# Designing a nanobody against a Gimesia DUF2750 protein

The target is a DUF2750 domain-containing protein from the bacterium Gimesia, possibly just one domain of it. The binder is a 121-residue nanobody (VHH).

Target sequence: MSYTVNEHEFQNVISLSAFDRYQYFLNKVADWEEVWSVRSADGFRMMSDPQGVLCIPVWPAEPYAQACCQEEWADASPVAVSLEDWMAKWLPGIKNDNRKIALFPLPQDQGMVLDSDQLRQDLQELLDEFE

Starting nanobody: QVQLVESGGGLVQAGGSLRLSCAASGFTSNIVTMAWYRQAPGKEREWVAAIVVATGSTRYADSVKGRFTISRDNAKNTVYLQMNSLKPEDTAVYYCNVALDIGRNPVREYWGQGTQVTVSA

Structure prediction before any mutation:
Amino acid sequence: MSYTVNEHEFQNVISLSAFDRYQYFLNKVADWEEVWSVRSADGFRMMSDPQGVLCIPVWPAEPYAQACCQEEWADASPVAVSLEDWMAKWLPGIKNDNRKIALFPLPQDQGMVLDSDQLRQDLQELLDEFE
Amino acid sequence: QVQLVESGGGLVQAGGSLRLSCAASGFTSNIVTMAWYRQAPGKEREWVAAIVVATGSTRYADSVKGRFTISRDNAKNTVYLQMNSLKPEDTAVYYCNVALDIGRNPVREYWGQGTQVTVSA
Repeated sequence: MSYTVNEHEFQNVISLSAFDRYQYFLNKVADWEEVWSVRSADGFRMMSDPQGVLCIPVWPAEPYAQACCQEEWADASPVAVSLEDWMAKWLPGIKNDNRKIALFPLPQDQGMVLDSDQLRQDLQELLDEFE
Repeated sequence: QVQLVESGGGLVQAGGSLRLSCAASGFTSNIVTMAWYRQAPGKEREWVAAIVVATGSTRYADSVKGRFTISRDNAKNTVYLQMNSLKPEDTAVYYCNVALDIGRNPVREYWGQGTQVTVSA
């Protein structure tokens, strides 16, 4: 079952800084073991950082991803990736494609951008604490 | 509709050179990046080189640095990959990738059909 977010939590979380949204992302993903992105018929949607590097956007829960499916992304829908597949398949694939990850973007704020190795390390450290 | 047409592949002896080109047409928004990827038989596709259109900044995979050069014709929306000092390990289908700006940071990617490069010993 995916994590559900009430409206009060939603409004509080989207008001956080990019760094605090990243910390929220890490905790929720470690706890619920799902990573959300957005996808249309022609594939997952991407962003670019200021250096022109392509970034896959990710969120810790469906409502946050759904809120970004507007305007140019109106044809996309949220999709969940298990944490197991994220760590084993997606992070290596993103690295091999010379891409990065945009952590919890909002319509006006791309969020923190990390490479696969940094995100893997942060997630693994948190998962080790849950053991 | 957006089209990417690669050309310039072929058979070449080790130590030789080839120049790949990719012509992009049919788009209505600005290109953010143009890139080359390759896929050898039985292997995963791998990124080779990219150019950021706005700045001209280039990046290369370690395996091709110093041998390959990515460049762009500003007037034609055409990206090139000059491949020098070719090795048998460079044998692959080479794919063009173009990312278009579709809003506030979102991009949309397009891929070409690929062009075969074969390097004989």

The site on the target combines a hydrophobic stretch of loop and strand, including M46, M47 and L54, with surrounding residues such as R45, E72, W73, D75, D97 and R99. The starting nanobody meets it mainly through CDR3, with help from CDR1 and framework residues Y37, R45 and W47. Nanobody numbering is sequential along the chain.

All structures and changes in binding described here are computed predictions, not laboratory measurements. Each candidate is made from, and compared with, the best design so far, called the parent. Mutations are always in the nanobody.

## Candidate 1: R104N and N105Y

Together, R104N and N105Y in CDR3 are predicted to improve binding. R104 only grazes target P107 and Q108, and its replacement makes no lasting contact. Y105 keeps the asparagine's contact with target M47 and backbone hydrogen bond to S48, while its larger side chain also reaches target D109 and Q110. That extra surface is a plausible source of the gain, although the mutations are not tested separately. Both are carried forward.

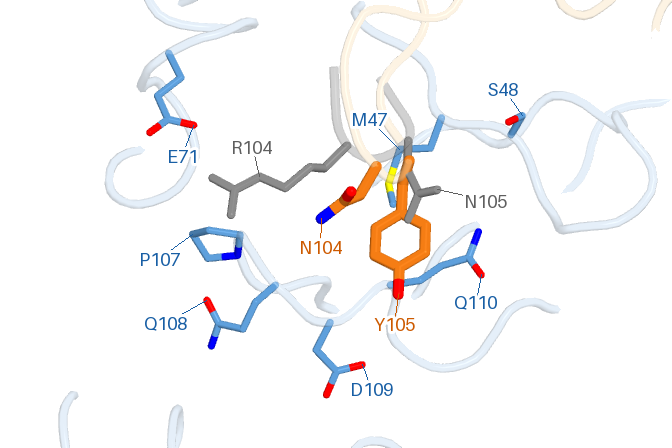
R104N and N105Y near target M47, S48, D109 and Q110, with old side chains in gray, new ones in orange and target residues in blue. The close-ups each come from a single predicted structure, whose polar contacts are dashed; a bond that most other predictions lack is treated as absent in the text.

## Candidate 2: V107L

With V107L in CDR3, predicted binding is greatly reduced. The parent's valine lies against target M46 and M47 and forms a backbone hydrogen bond with M46. With leucine, the model cannot place the nanobody reliably. Valine is compact and suits an extended backbone, so the position may require its shape as well as its hydrophobicity.

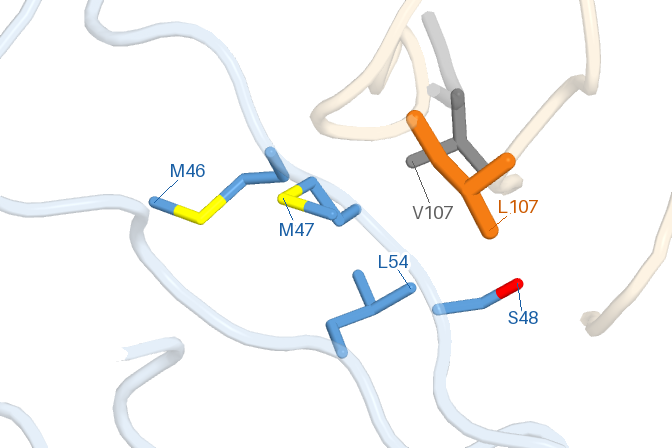
V107L superimposed on the parent's pose, beside target M46, M47, S48 and L54.

## Candidate 3: A99N

A99N, also in CDR3, comes out far behind in the prediction. The alanine's methyl group rests against target L54, whereas the asparagine variant has no dependable docking arrangement. A larger, polar amide probably fits poorly against this leucine, which offers it no side-chain hydrogen bond.

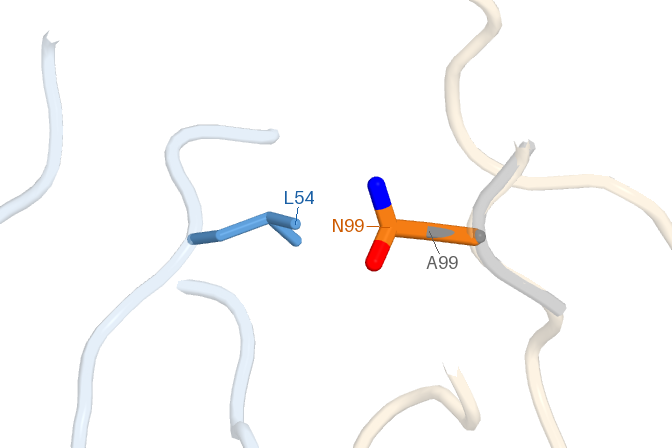
A99N superimposed on the parent's pose, next to target L54.

## Candidate 4: G103N, Y105H and E109D

The CDR3 combination of G103N, Y105H and E109D is predicted to impair binding severely. In the parent, G103 brushes target E72, Y105 lies across target M47, D109 and Q110, and E109 touches target M46 and L54 while forming a salt bridge with R99. The variant's placement is uncertain. Lost glycine flexibility, a smaller ring or a shorter acid could each contribute.

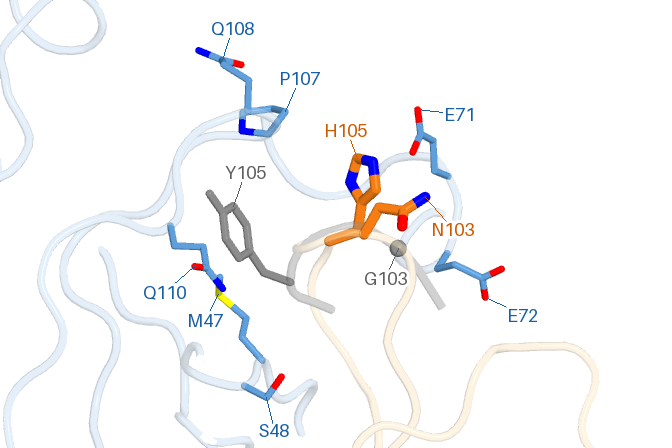
Y105H and G103N, with target M47, S48, E72 and Q110.

## Candidate 5: R59M and G103N

The modelled interaction gets much weaker with R59M in CDR2 and G103N in CDR3. R59 only skims target V53 and N98, and G103 skims E72, so these contacts do little to explain why no convincing complex emerges. G103N is shared with candidate 4, which raises suspicion without isolating it.

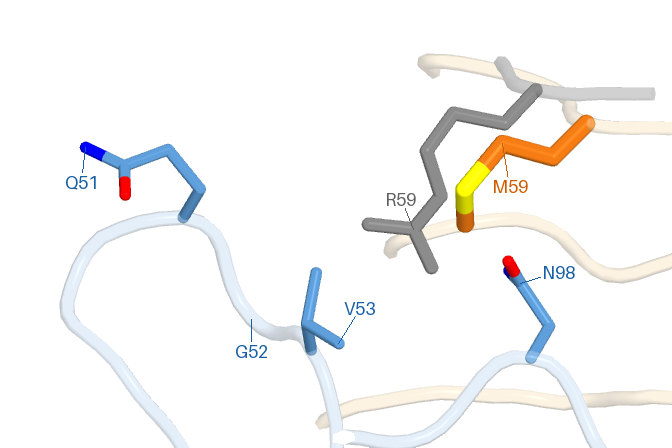
R59M near target Q51, G52, V53 and N98.

## Candidate 6: G103R

G103R alone is predicted to impair binding. An arginine near target E72 could in principle form a salt bridge, but this one finds no consistent partner, and the glycine's faint contact is gone. Glycine can adopt backbone angles that other residues disfavor, and CDR3 may need that freedom here.

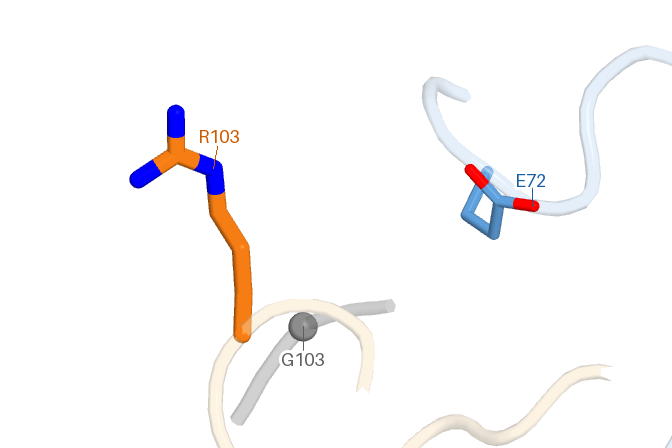
G103R and target E72.

## Candidate 7: G103S and Y105I

Pairing G103S with Y105I reduces predicted binding sharply. The parent's glycine near target E72 gains a side chain, and the flat ring against target M47, D109 and Q110 becomes a branched aliphatic group. The resulting complex is too uncertain to read contacts from, and either mutation could be responsible.

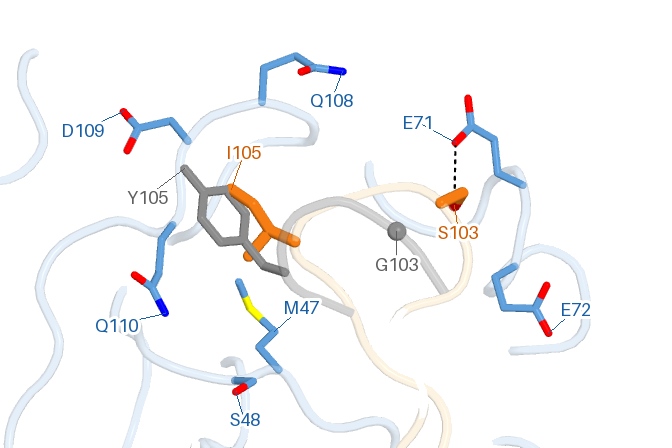
Y105I and G103S, with target M47, S48, E72, D109 and Q110.

## Candidate 8: N97F

For N97F, at the base of CDR3, the modelled interaction is far weaker. The asparagine makes only glancing contact with target L54 and R99, yet phenylalanine leaves the nanobody without a well-defined position. A bulky ring may crowd the interface or disturb the foot of the loop.

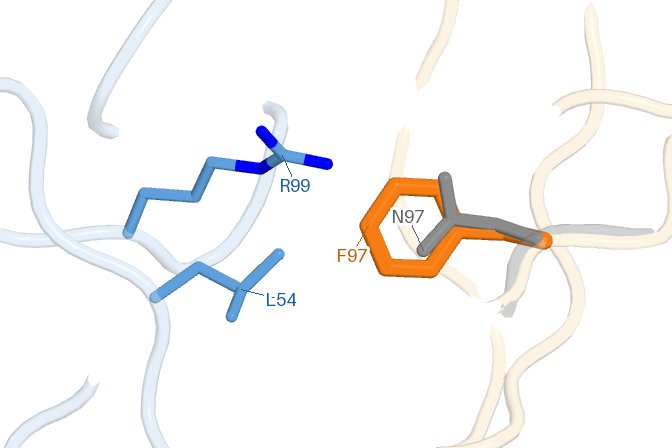
N97F superimposed on the parent's pose, near target L54 and R99.

## Candidate 9: G103R and R108K

G103R with R108K falls far behind in the prediction. The parent's R108, in CDR3, forms a salt bridge with target D75, hydrogen bonds to the backbone of E72 and lies against target R45 despite their like charges. The variant has no trustworthy placement. Because G103R alone costs less, R108K appears to add to the loss. Lysine keeps the charge but lacks arginine's flat guanidinium group, which can stack and donate hydrogen bonds over a wider span.

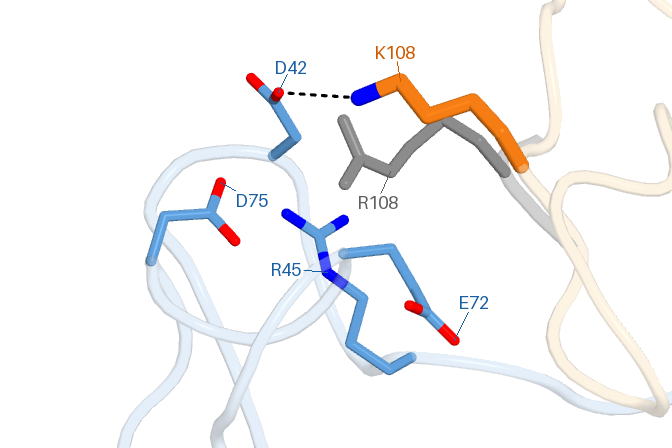
R108K among target D42, R45, E72 and D75.

## Candidate 10: D101L

Predicted binding is improved by D101L in CDR3. The aspartate has no persistent target contact, and leucine only grazes target S48. The larger changes are nearby: nanobody Y105 gains contact with target P107 and a hydrogen bond to the backbone of L106, and nanobody V107 now lies against target S48. Leucine may help indirectly, by settling the loop or removing a negative charge near an acidic target. This candidate becomes the parent.

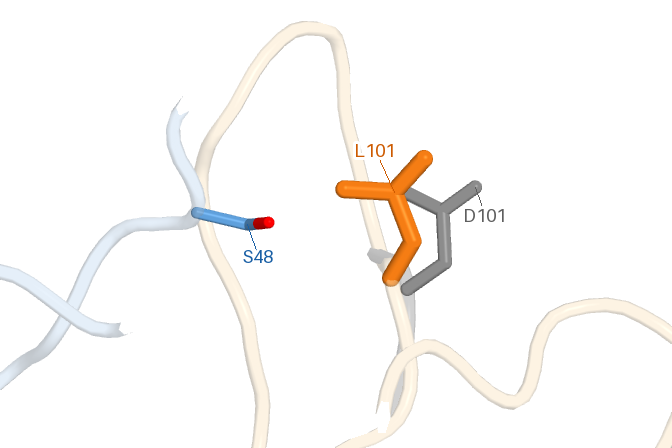
D101L beside target S48.

## Candidate 11: V32P and N97L

V32P in CDR1, combined with N97L in CDR3, is predicted to impair binding greatly. V32 sits against target G52 and N97 lightly touches target R99, but the variant cannot be docked with confidence. Proline may distort CDR1, and leucine removes a polar group at the base of CDR3. Their effects cannot be separated.

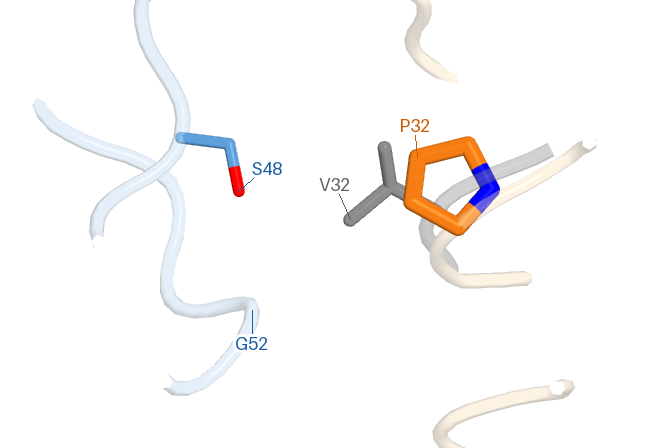
V32P superimposed on the parent's pose, near target S48 and G52.

## Candidate 12: G103K

G103K comes out behind in the prediction. Where glycine hardly meets target E72, lysine lies against it and forms a salt bridge with target E71. Nanobody T33 also gains a hydrogen bond to the backbone of target G52. These added contacts do not explain the loss. As with G103R, giving up glycine's flexibility may cost more than a side chain can repay.

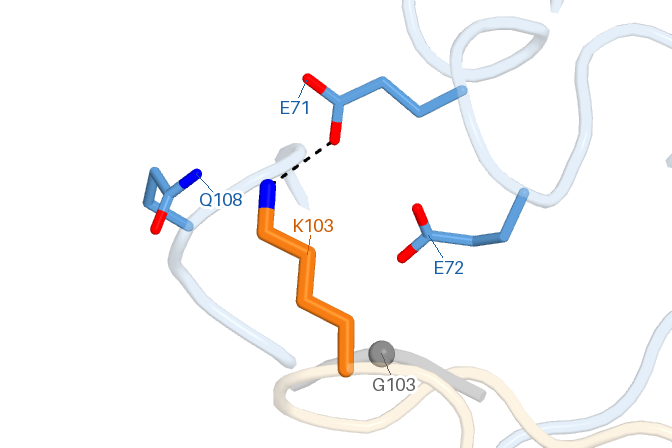
G103K with target E71, E72 and Q108.

## Candidate 13: E109G

E109G in CDR3 makes the modelled interaction much weaker. Glycine removes the acid that forms a salt bridge with target R99, and the model no longer settles on a credible complex. The charge pair probably anchors this end of CDR3, although a looser backbone could also contribute.

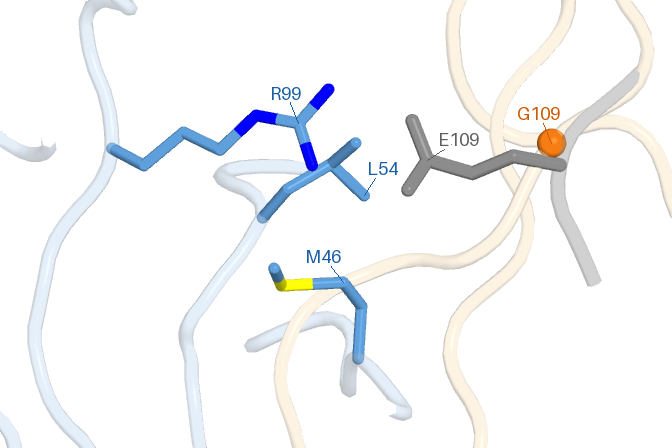
E109G superimposed on the parent's pose, with target M46, L54 and R99.

## Candidate 14: G103R and V107S

Predicted binding drops steeply with G103R and V107S. In this parent, V107 nestles among target M46, M47, S48 and L54 and keeps its backbone hydrogen bond to M46. The variant's docking is unresolved. G103R alone was less costly on an earlier parent, suggesting that small, polar serine adds to the loss. Alongside V107L, this points to a close fit for valine.

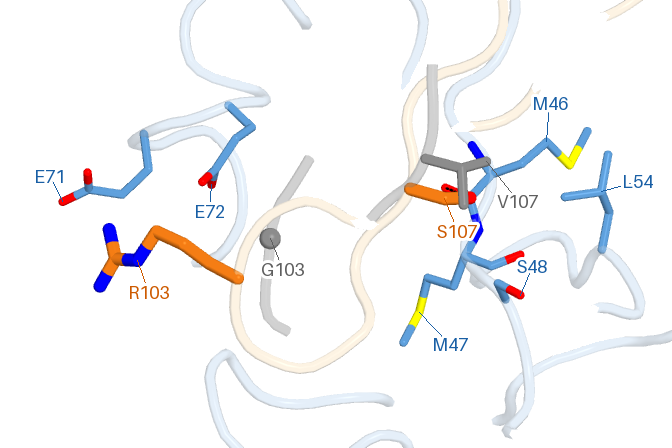
V107S and G103R, with target M46, M47, S48, L54 and E72.

## Candidate 15: Y105F

Y105F leaves predicted binding essentially unchanged. Phenylalanine keeps the contacts with target M47 and Q110 and the backbone hydrogen bond to S48. It loses the hydrogen bond to target L106 and trades contacts with W73 and P107 for Q108 and D109. The ring therefore seems to do the work, with the hydroxyl dispensable. The parent keeps its tyrosine.

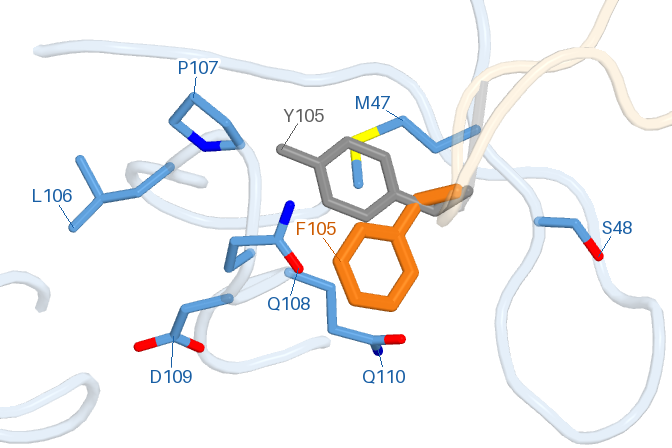
Y105F among target M47, S48 and L106 through Q110.

## Candidate 16: V32N, I102R and N104R

With V32N in CDR1 and I102R and N104R in CDR3, the modelled interaction gets stronger. Valine 32 simply rests against target G52, whereas asparagine hydrogen bonds to that residue's backbone and to target S48. R102 lies against target E72 as isoleucine did, now with a complementary charge. N104R restores the starting residue, giving up the hydrogen bond that N104 makes to target Q108 in this parent, with no stable contact in return.

Elsewhere, nanobody R108 gains salt bridges with target E72 and D75, while Y105 loses its contacts with target L106 and P107. Better polar pairing plausibly explains the gain, but no single mutation can be credited. All three are carried forward.

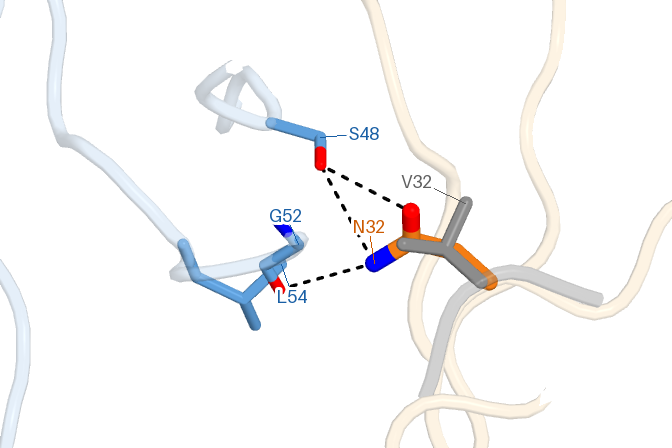
V32N beside target S48, G52 and L54.

## Candidate 17: P106W

P106W in CDR3 is predicted to impair binding. Proline sits against target E72 and W73. Tryptophan keeps W73 and reaches target M47, P57, W59 and C68, while nanobody Y105 gains hydrogen bonds to the backbone of target D109 and Q110. However, nanobody R108 loses its salt bridge with target E72. That loss, perhaps with the loss of proline's rigidity, may outweigh the broader contact.

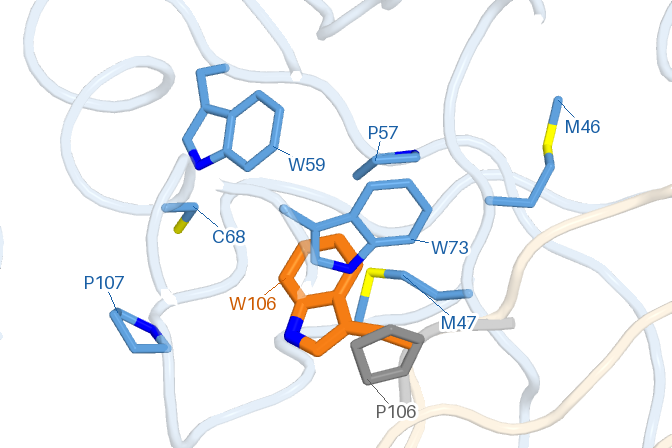
P106W with target M47, P57, W59, C68 and W73.

## The final design

Candidate 16 is the best design overall. It differs from the start by V32N, D101L, I102R and N105Y, has a confidently modelled interface, and is predicted to bind far better than the starting nanobody.

Final nanobody: QVQLVESGGGLVQAGGSLRLSCAASGFTSNINTMAWYRQAPGKEREWVAAIVVATGSTRYADSVKGRFTISRDNAKNTVYLQMNSLKPEDTAVYYCNVALLRGRYPVREYWGQGTQVTVSA

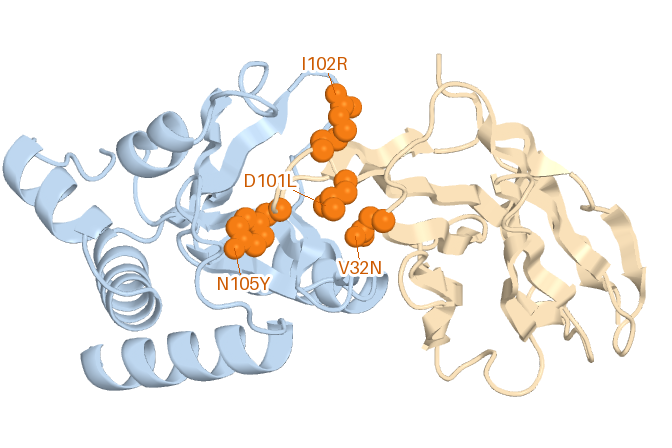
The final complex, with the target in pale blue, the nanobody in pale orange and side chains that differ from the start as orange spheres.

## What this target wants from a binder

The predictions favor a CDR3 that forms backbone hydrogen bonds with target M46 and S48 and covers the hydrophobic surface with closely fitting side chains. In the nanobody, that means tyrosine or phenylalanine at 105 against target M47, proline at 106 against W73, valine at 107 among M46, M47 and L54, and a small alanine at 99 against L54.

Around this core they favor complementary charges: arginine at nanobody 108 for target E72 and D75, and glutamate at 109 for target R99. Framework Y37, R45 and W47 meet target N96 through R99, though they are never varied. Leucine is preferred to aspartate at nanobody 101. Asparagine at 32 and arginine at 102 belong to the best combination, with their individual contributions unknown.

The predictions argue against replacing nanobody G103, putting larger side chains at 97, 99 or 106, removing the acid at 109, or assuming that a similar residue will serve at 107 or 108. Added contacts alone are a poor guide, since lysine at 103 and tryptophan at 106 both make more and both reduce predicted binding.